The target was a sensor of an ECF-type sigma factor from Sunxiuqinia.

Target sequence (possibly one domain of the protein): MKRLILFFLTIATASGFLMAQPNKKHSEDWIQKIKAEKVAFLTQKLELTPGEAQKFWPVYNEFEEKRFEIHMKRREMEWETMDKLEGLNQEQLKKITVDFIGLFQKEADLMKDYNEKFFEVLPAKKVVMLYDMENDFRSHMLREYKDKQKDDKR

Starting minibinder sequence: MEVSEEEAEEIRELAKEVIYLLIYLFPDLTFSQFRAIAKYLRKLSDNDLDAVEDFRFAVISNDPDELLEEVEE

Modelled complex:
């Protein structure tokens, strides 16, 4: 819990939001900034050649968009279920569990489909490394923002 | 200590981006963890001025513990 709150505080501080104030009408687009950091991270860690990168990134971006939609729907379902929990009857609760499991099945099917597509655009060794590097990216981002907050306190 | 309307709007937009980033980067959060953080961020998005001022104060003081009491409600 505290690490996630520190992550949010670091984003707010790095925006110059309440400290420097500038005249920006909008906060920075942090979503695009984080996605760009992922591109740089994976390109480096997988040692993508220019040809590989040109073929890989369109496929990976489609995968991420579809996976994100599934994750968003899962979070919405979780939120609505717990918000209404006391008002749902047994049949409604059973239906919700089936639908929830169905979202996990959709994600597994998506991963299976795109696994084949990744082998079409990358050498097999790099596809295996890709799955390992996705976990590493989240850890990398948490370390990056933790270090920035530590430096700001100094 | 008062948050301007422009600052409040910027905080609300930031909160929306953070909710997206929670889902994007941390899909494996427990539902309890996600709900606690998202509940607070939704107050910011819904123009809850008390929540906006609490968030601004926590950012200025760089102290997440002040937000933990609000999030865990």
């Amino acid at each position: 819990m505290k690490r996630l709150i520190l992550f949010f505080l670091t984003i707010a501080t790095a925006s110059g939001f309440l400290m420097a104030q500038p005249n920006k009408k909008h906060s920075e687009d942090w979503i695009q900034k984080i996605k760009a950091e992922k591109v740089a991270f994976l390109t480096q860690k997988l040692e993508l050649t220019p040809g590989e990168a040109q073929k890989f990134w369109p496929v990976y971006n489609e995968f991420e968009e579809k996976r994100f939609e599934i994750h968003m729907k899962r979070r919405e379902m979780e939120w609505e279920t717990m918000d209404k929990l006391e008002g749902l009857n047994q049949e409604q609760l059973k239906k919700i569990t089936v639908d929830f499991i169905g979202l996990f099945q959709k994600e597994a099917d998506l991963m299976k489909d795109y696994n084949e597509k990744f082998f079409e655009v990358l050498p097999a060794k790099k596809v295996v490394m890709l799955y390992d590097m996705e976990n590493d990216f989240r850890s990398h981002m948490l370390r990056e923002y933790k270090d920035k907050q530590k430096d700001d306190k100094r | 200590m008062e948050v301007s309307e422009e600052e409040a709007e910027e905080i609300r937009e930031l909160a929306k981006e953070v909710i997206y980033l929670l889902i994007y980067l941390f899909p494996d959060l427990t539902f309890s963890q996600f709900r606690a953080i998202a509940k607070y961020l939704r107050k910011l998005s819904d123009n809850d001025l008390d929540a906006v001022e609490d968030f601004r104060f926590a950012v200025i003081s760089n102290d997440p513990d002040e937000l933990l009491e609000e999030v865990e409600e």

All structures and binding effects described here were predicted by computation, and none was measured.

## Variant 1: K39E/S61G

K39E/S61G was predicted to improve binding greatly over the starting design. In the binder's second helix, K39 had rested against target W79, which E39 only grazed. In the third helix, S61 had lacked a stable contact, whereas G61 lay just within reach of target L142, Y145 and K146.

The binder shifted, bringing its R56 against target W30, its I60 against target Y145 and its E66 into a salt bridge with target K146. Binder I11, L14 and V18 lost their contacts with target F17, A12 and F8, respectively. Removing the serine side chain may have allowed a closer approach, although neither replacement was tested alone. This variant became the current lead.

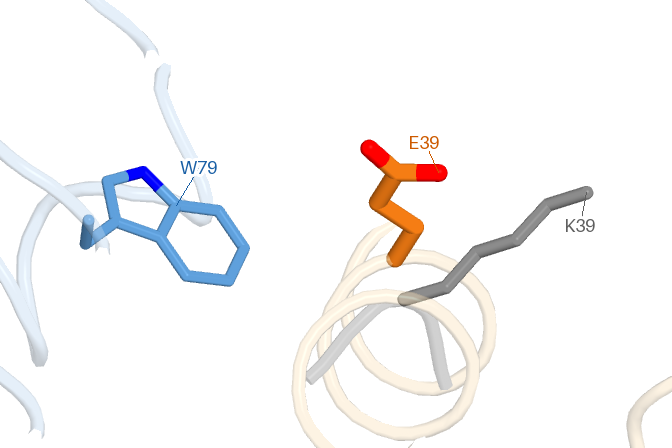
K39E beside target W79, with the old binder laid onto the new pose (old side chain gray, new side chain orange, target residues blue). These views use one predicted model apiece and draw its polar contacts as dashes; the text follows the consensus of the predictions, so the two can differ.

## Variant 2: D28Y/S45M

For D28Y/S45M, the predicted outcome was a large loss of affinity relative to the current lead. Binder D28, in a loop, had brushed target R75, while S45, in the second helix, had no lasting contact. The variant could not be placed reliably on the target. Losing a negative charge near an arginine may have mattered, but such a light contact explained little.

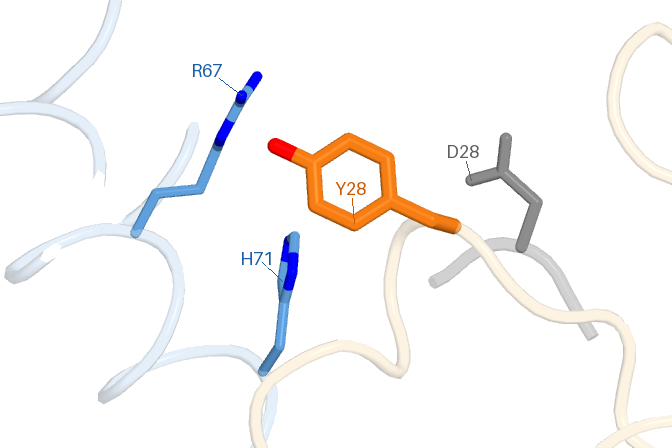
D28Y near target R67 and H71, with the variant laid onto the earlier pose.

## Variant 3: E17M/F34I

According to the model, E17M/F34I likely weakened binding severely. Binder E17, in the first helix, had lain against target W30, and F34, in the second, against target L4, R75 and W79. No dependable binding arrangement emerged. Isoleucine lacks the flat ring that suits arginine and tryptophan neighbours, which may have contributed.

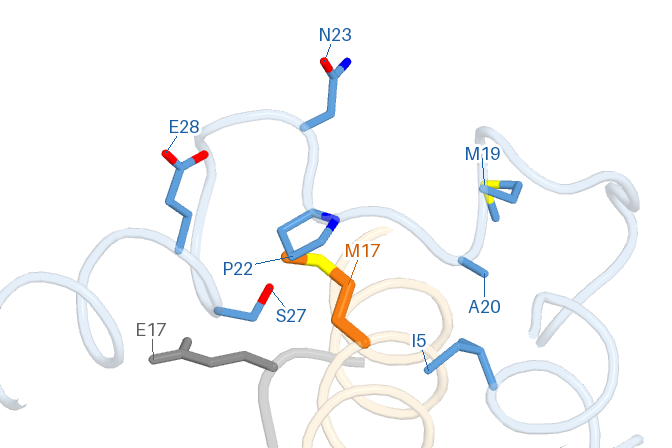
E17M near target M19, P22, S27 and E28, with the variant laid onto the earlier pose.

## Variant 4: I19L/I60L

I19L/I60L was predicted to impair binding markedly. Binder I19 had contacted target F8, and I60 had contacted target W30 and Y145; the variant's position was uncertain. Both replacements preserved size and hydrophobicity, suggesting that side-chain branching mattered at one or both of these aromatic contacts.

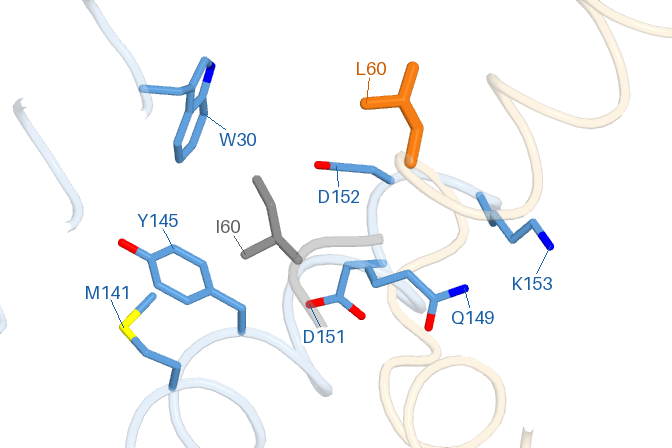
I60L near target W30, M141 and Y145, with the variant laid onto the earlier pose.

## Variant 5: R35Y/L41Y

With R35Y/L41Y, the expected result was a steep fall in affinity. In the binder's second helix, R35 had rested on target W79 and L41 on target F8. The model found no convincing placement. Losing arginine's favourable interaction with a tryptophan ring, or adding bulk at position 41, could have been responsible.

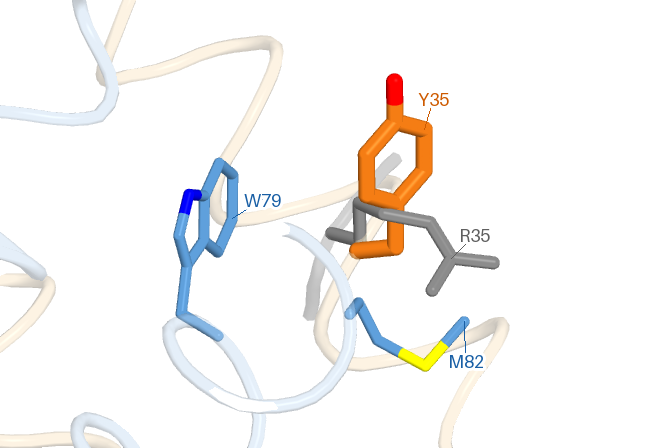
R35Y near target W79 and M82, with the variant laid onto the earlier pose.

## Variant 6: P27Q/P64D

The model indicated that P27Q/P64D probably diminished binding substantially. Binder P27 had pressed against target H71 from the loop after the first helix, while P64, in the fourth helix, made no consistent contact. The variant's binding mode was unresolved. Proline restricts the backbone, so either replacement may have loosened the binder's shape.

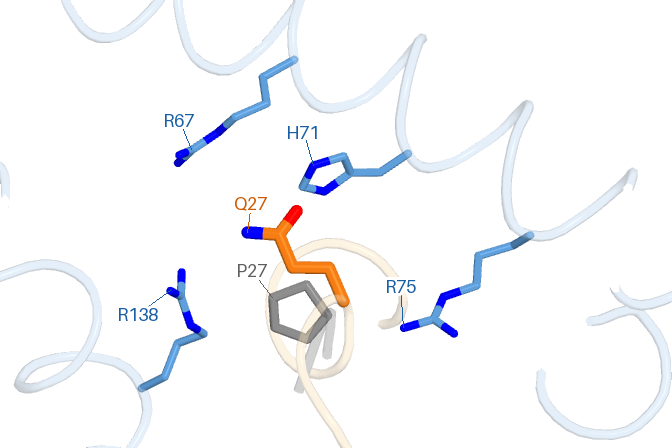
P27Q with target R67, H71, R75 and R138.

## Variant 7: Y20K/L21I

Y20K/L21I was predicted to make binding much weaker. In the binder's first helix, Y20 had met target I5, F68 and M72, and L21 had met target W30 and I31. The pair altered two adjacent hydrophobic contacts, but without a trustworthy complex the loss could not be assigned to either.

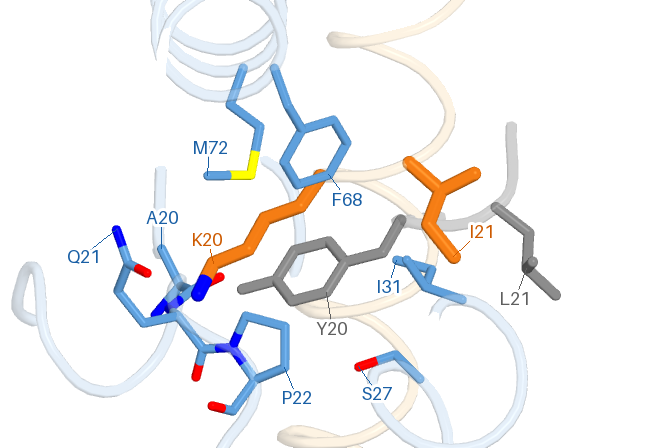
Y20K/L21I near target I31, F68 and M72, with the variant laid onto the earlier pose.

## Variant 8: K16E/L41E

For K16E/L41E, the prediction was a major loss of affinity. Binder K16 had no stable partner, whereas L41 had touched target F8. No reliable placement was obtained. Like tyrosine in variant 5, glutamate may have been a poor substitute for an aliphatic side chain at position 41, although both came with a second replacement.

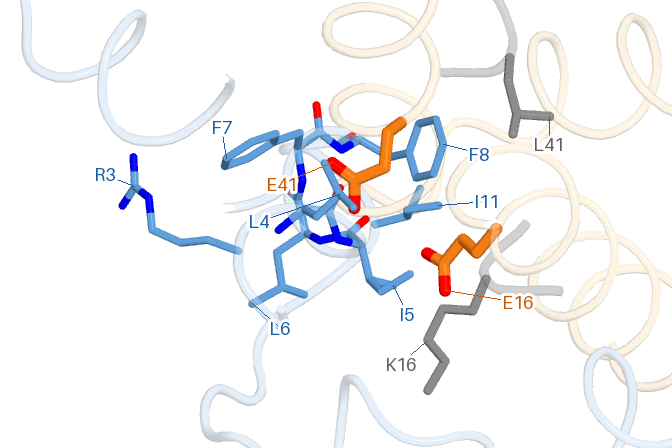
K16E/L41E near target I5, F7, F8 and I11, with the variant laid onto the earlier pose.

## Variant 9: D46H/G61Y

Judging from the model, D46H/G61Y likely reduced binding sharply. Binder position 46 made no lasting contact before or after, and Y61 lost the glycine's light contacts with target L142, Y145 and K146. The binder moved, gaining a backbone hydrogen bond from P27 to target R74 and contact between E39 and target W79. However, its I60 left target Y145 and its E66 lost the salt bridge to target K146. A bulky residue at position 61 may have prevented close approach to this target helix.

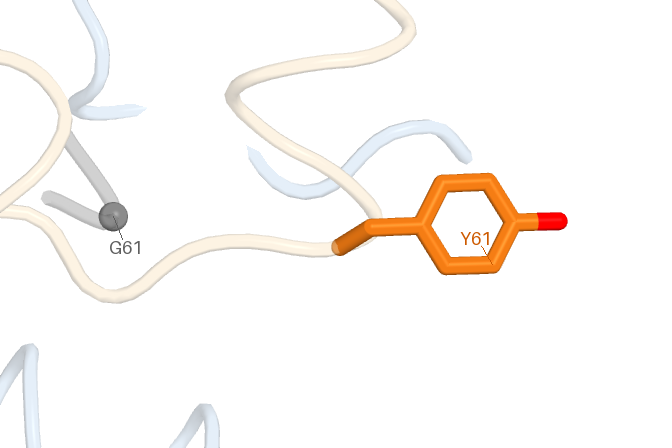
G61Y, with the old binder laid onto the new pose and no target residue close enough to be drawn.

## Variant 10: Y24N/G61M

Y24N/G61M was expected to impair binding severely. Binder Y24, in the first helix, had lain against target I34, K35, E64 and F68 and hydrogen-bonded to E64. Asparagine offers neither that ring surface nor that reach, and methionine again added bulk where G61 had skirted the target. Either could explain why the variant found no well-defined position.

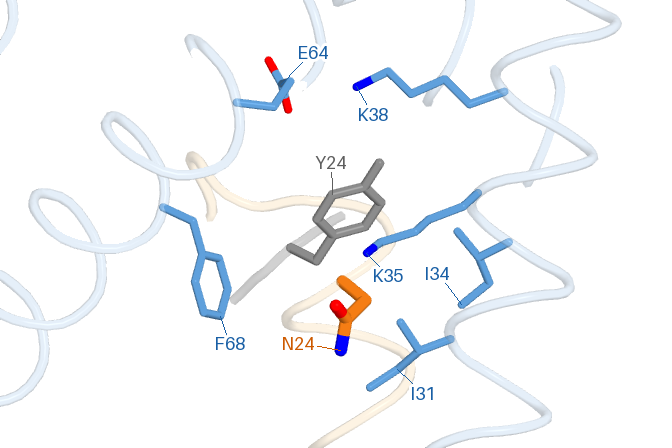
Y24N with target I31, I34, K35, K38, E64 and F68.

## Variant 11: L21I/E70Y

For L21I/E70Y, the predicted outcome was a gain of affinity. Binder I21 kept the leucine's contacts with target W30 and I31 and added I34, which binder I60 now also reached. In the fourth helix, Y70 gave up the glutamate's salt bridge to target K153 and found no stable partner. Fuller hydrophobic packing around target I34 plausibly outweighed that loss. L21I had also appeared in variant 7, so its effect evidently depended on the accompanying replacement, or was masked by it. This variant became the current lead.

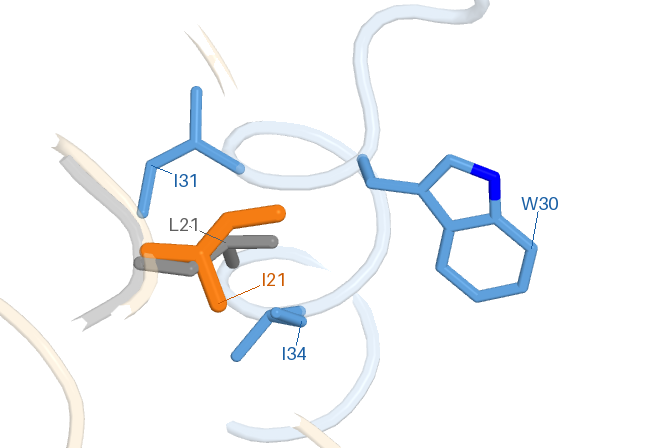
L21I with target W30, I31 and I34.

## Variant 12: I21A/R56K

The model suggested that I21A/R56K likely diminished binding. Binder A21 retained target W30 but lost I31 and I34, while K56, like the arginine, rested on W30. As the binder shifted, its F57 moved from target W30 to Y145, its I60 left target I34, and its E66 lost the salt bridge to target K146. Alanine was probably too small to fill this hydrophobic patch, although a lysine effect could not be excluded.

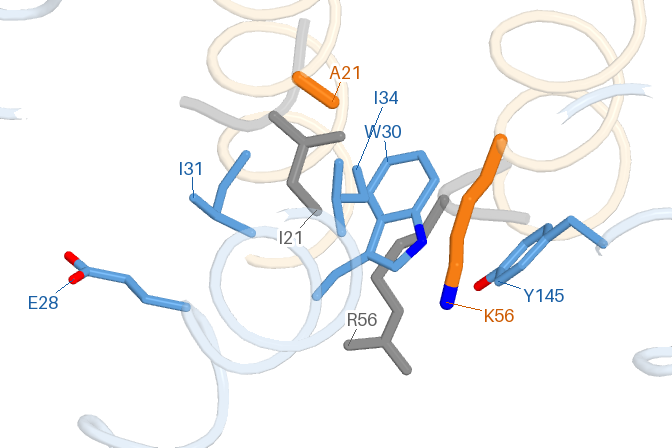
I21A/R56K with target E28, W30, I31, I34 and Y145.

## Variant 13: R42L/R56M

R42L/R56M was predicted to strengthen binding. Binder position 42 had no steady partner in either form, and M56, in the third helix, kept the contact with target W30. Binder F57 gained target Y145, while I60 lost target W30. Methionine's flexible, uncharged chain may have suited the tryptophan surface better than arginine or lysine, but the contacts did not establish the cause. This variant became the current lead.

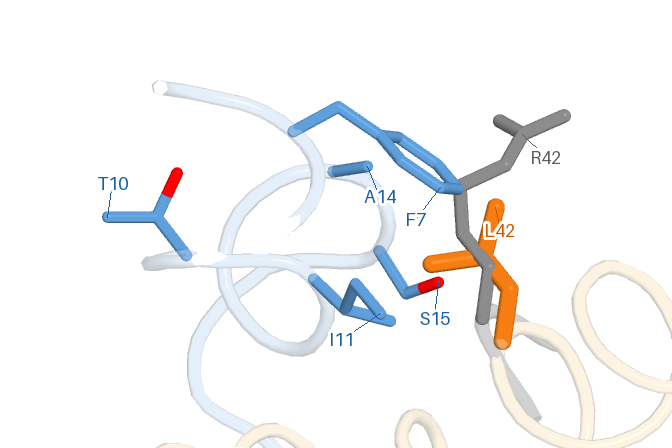
R42L near target F7, T10, I11, A14 and S15.

## Variant 14: A38S/D50E

For A38S/D50E, the prediction was essentially unchanged affinity. Binder S38, in the second helix, kept the alanine's contact with target W79 and added I5, while E50 lost the aspartate's faint contact with target H26. The binder shifted, separating its E17 from target W30 and its F34 from target F8. These changes may have offset one another, and the current lead was retained.

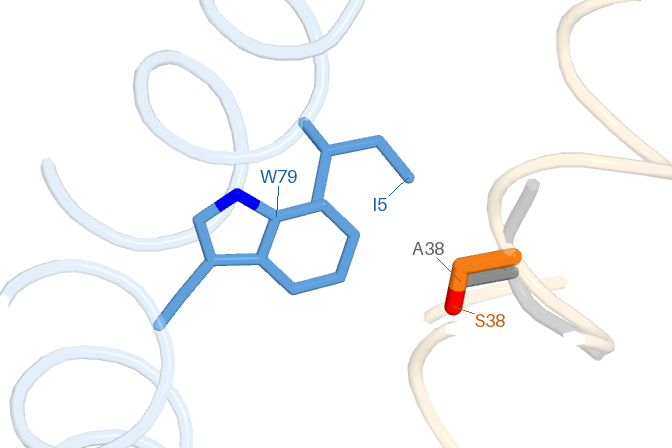
A38S with target I5 and W79.

## Variant 15: M1G/A38S

By the model's account, M1G/A38S likely had little effect on binding. The binder's first residue had no stable contact in either form, and S38 again touched target I5 and W79. A shift brought binder K16 to target F8 and L42 to target I5, while binder F34 left F8. These exchanges brought no evident advantage, and the variant was not carried forward.

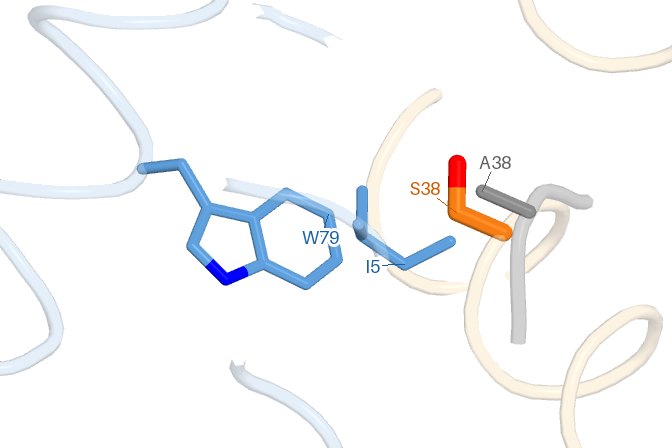
A38S with target I5 and W79.

## Variant 16: Y20K/A38S

Y20K/A38S was predicted to leave binding about the same. Binder K20 kept the tyrosine's contact with target F68 and exchanged M72 for I11, while S38 stayed against target W79. Lysine's hydrocarbon stem may have replaced part of the ring's packing. In contrast to variant 7, Y20K was tolerated in this background, although the current lead stood.

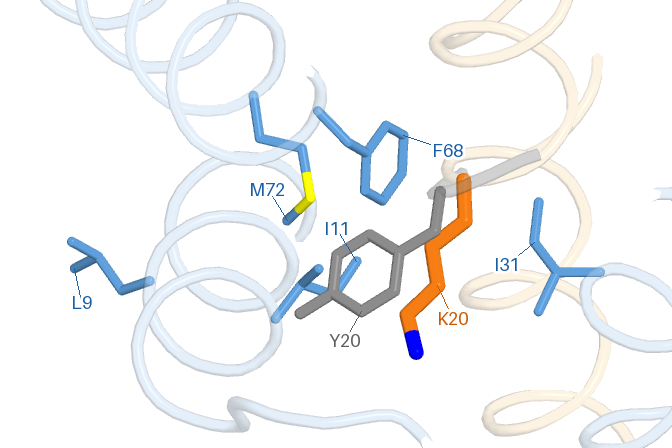
Y20K near target L9, I11, I31, F68 and M72.

## Variant 17: Y20K/N47K

With Y20K/N47K, no appreciable change in affinity was expected. Binder K20 again held target F68 and lost M72, and position 47 made no lasting contact before or after. The binder shifted and its E17 left target W30, suggesting, as in variant 14, that this contact was dispensable. Neither replacement was kept.

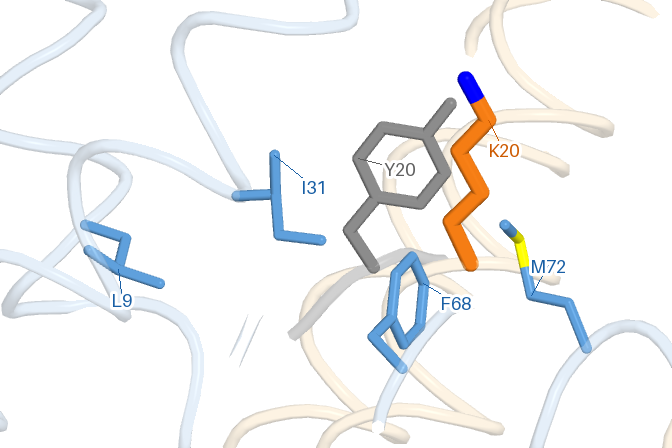
Y20K near target L9, I31, F68 and M72.

## Variant 18: L41V/N62S

The model indicated that L41V/N62S probably made little difference to binding. Binder L41 no longer had a steady contact in the current lead, and valine made none. Loop residue N62 had grazed target L142, K146 and Q149; after a shift, S62 formed a backbone hydrogen bond with target R138. That bond brought no clear predicted benefit, and the current lead was retained.

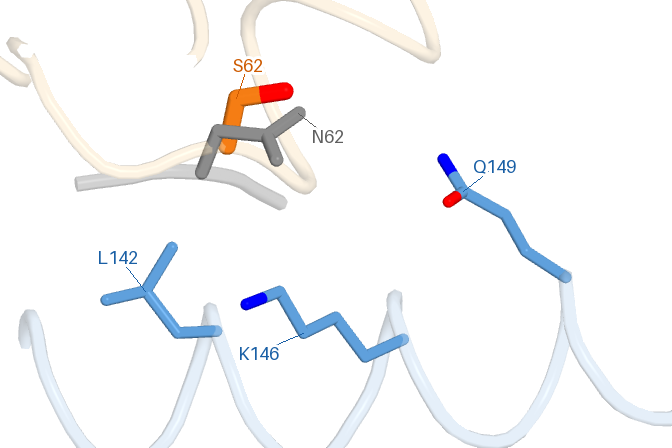
N62S near target L142, K146 and Q149.

## The final design and the target's preferences

The best design overall was variant 13, carrying L21I/K39E/R42L/R56M/S61G/E70Y. Its interface was modelled with confidence, and it was predicted to bind far better than the starting design.

Final sequence: MEVSEEEAEEIRELAKEVIYILIYLFPDLTFSQFRAIAEYLLKLSDNDLDAVEDFMFAVIGNDPDELLEYVEE

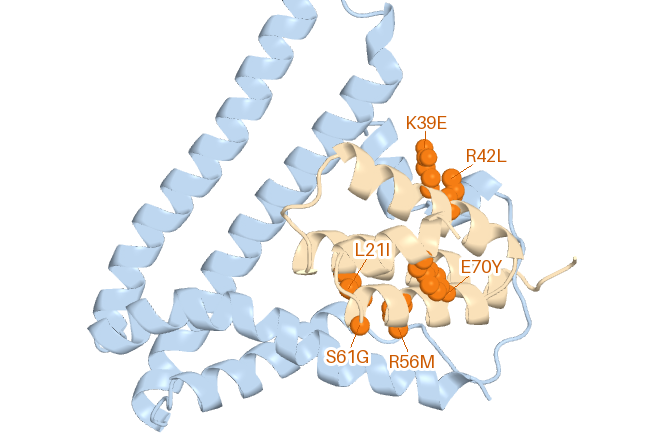
The whole final complex, with the target pale blue, the binder pale orange and side chains that differ from the start shown as orange spheres.

The predictions favoured hydrophobic coverage of target W30, I31, I34 and Y145, supplied by binder I21, M56, F57 and I60. Alongside these, binder Y24 combined ring packing with a hydrogen bond to target E64, while I23 and P27 met the helix bearing target H71. Binder F31, F34, R35 and A38 surrounded target W79, with R35 also pairing with target D83. Glycine was favoured at binder position 61, and the salt bridge from binder E66 to target K146 accompanied the better designs.

Because replacements came in pairs, the cautions were provisional. The predictions argued against bulk at binder position 61, alanine at 21, and tyrosine or glutamate at 41. They also favoured keeping the rings at 24 and 34, proline at 27, arginine at 35 and isoleucine at 19 and 60. There was more latitude for serine at 38 and, in the later background, lysine at 20 and valine at 41.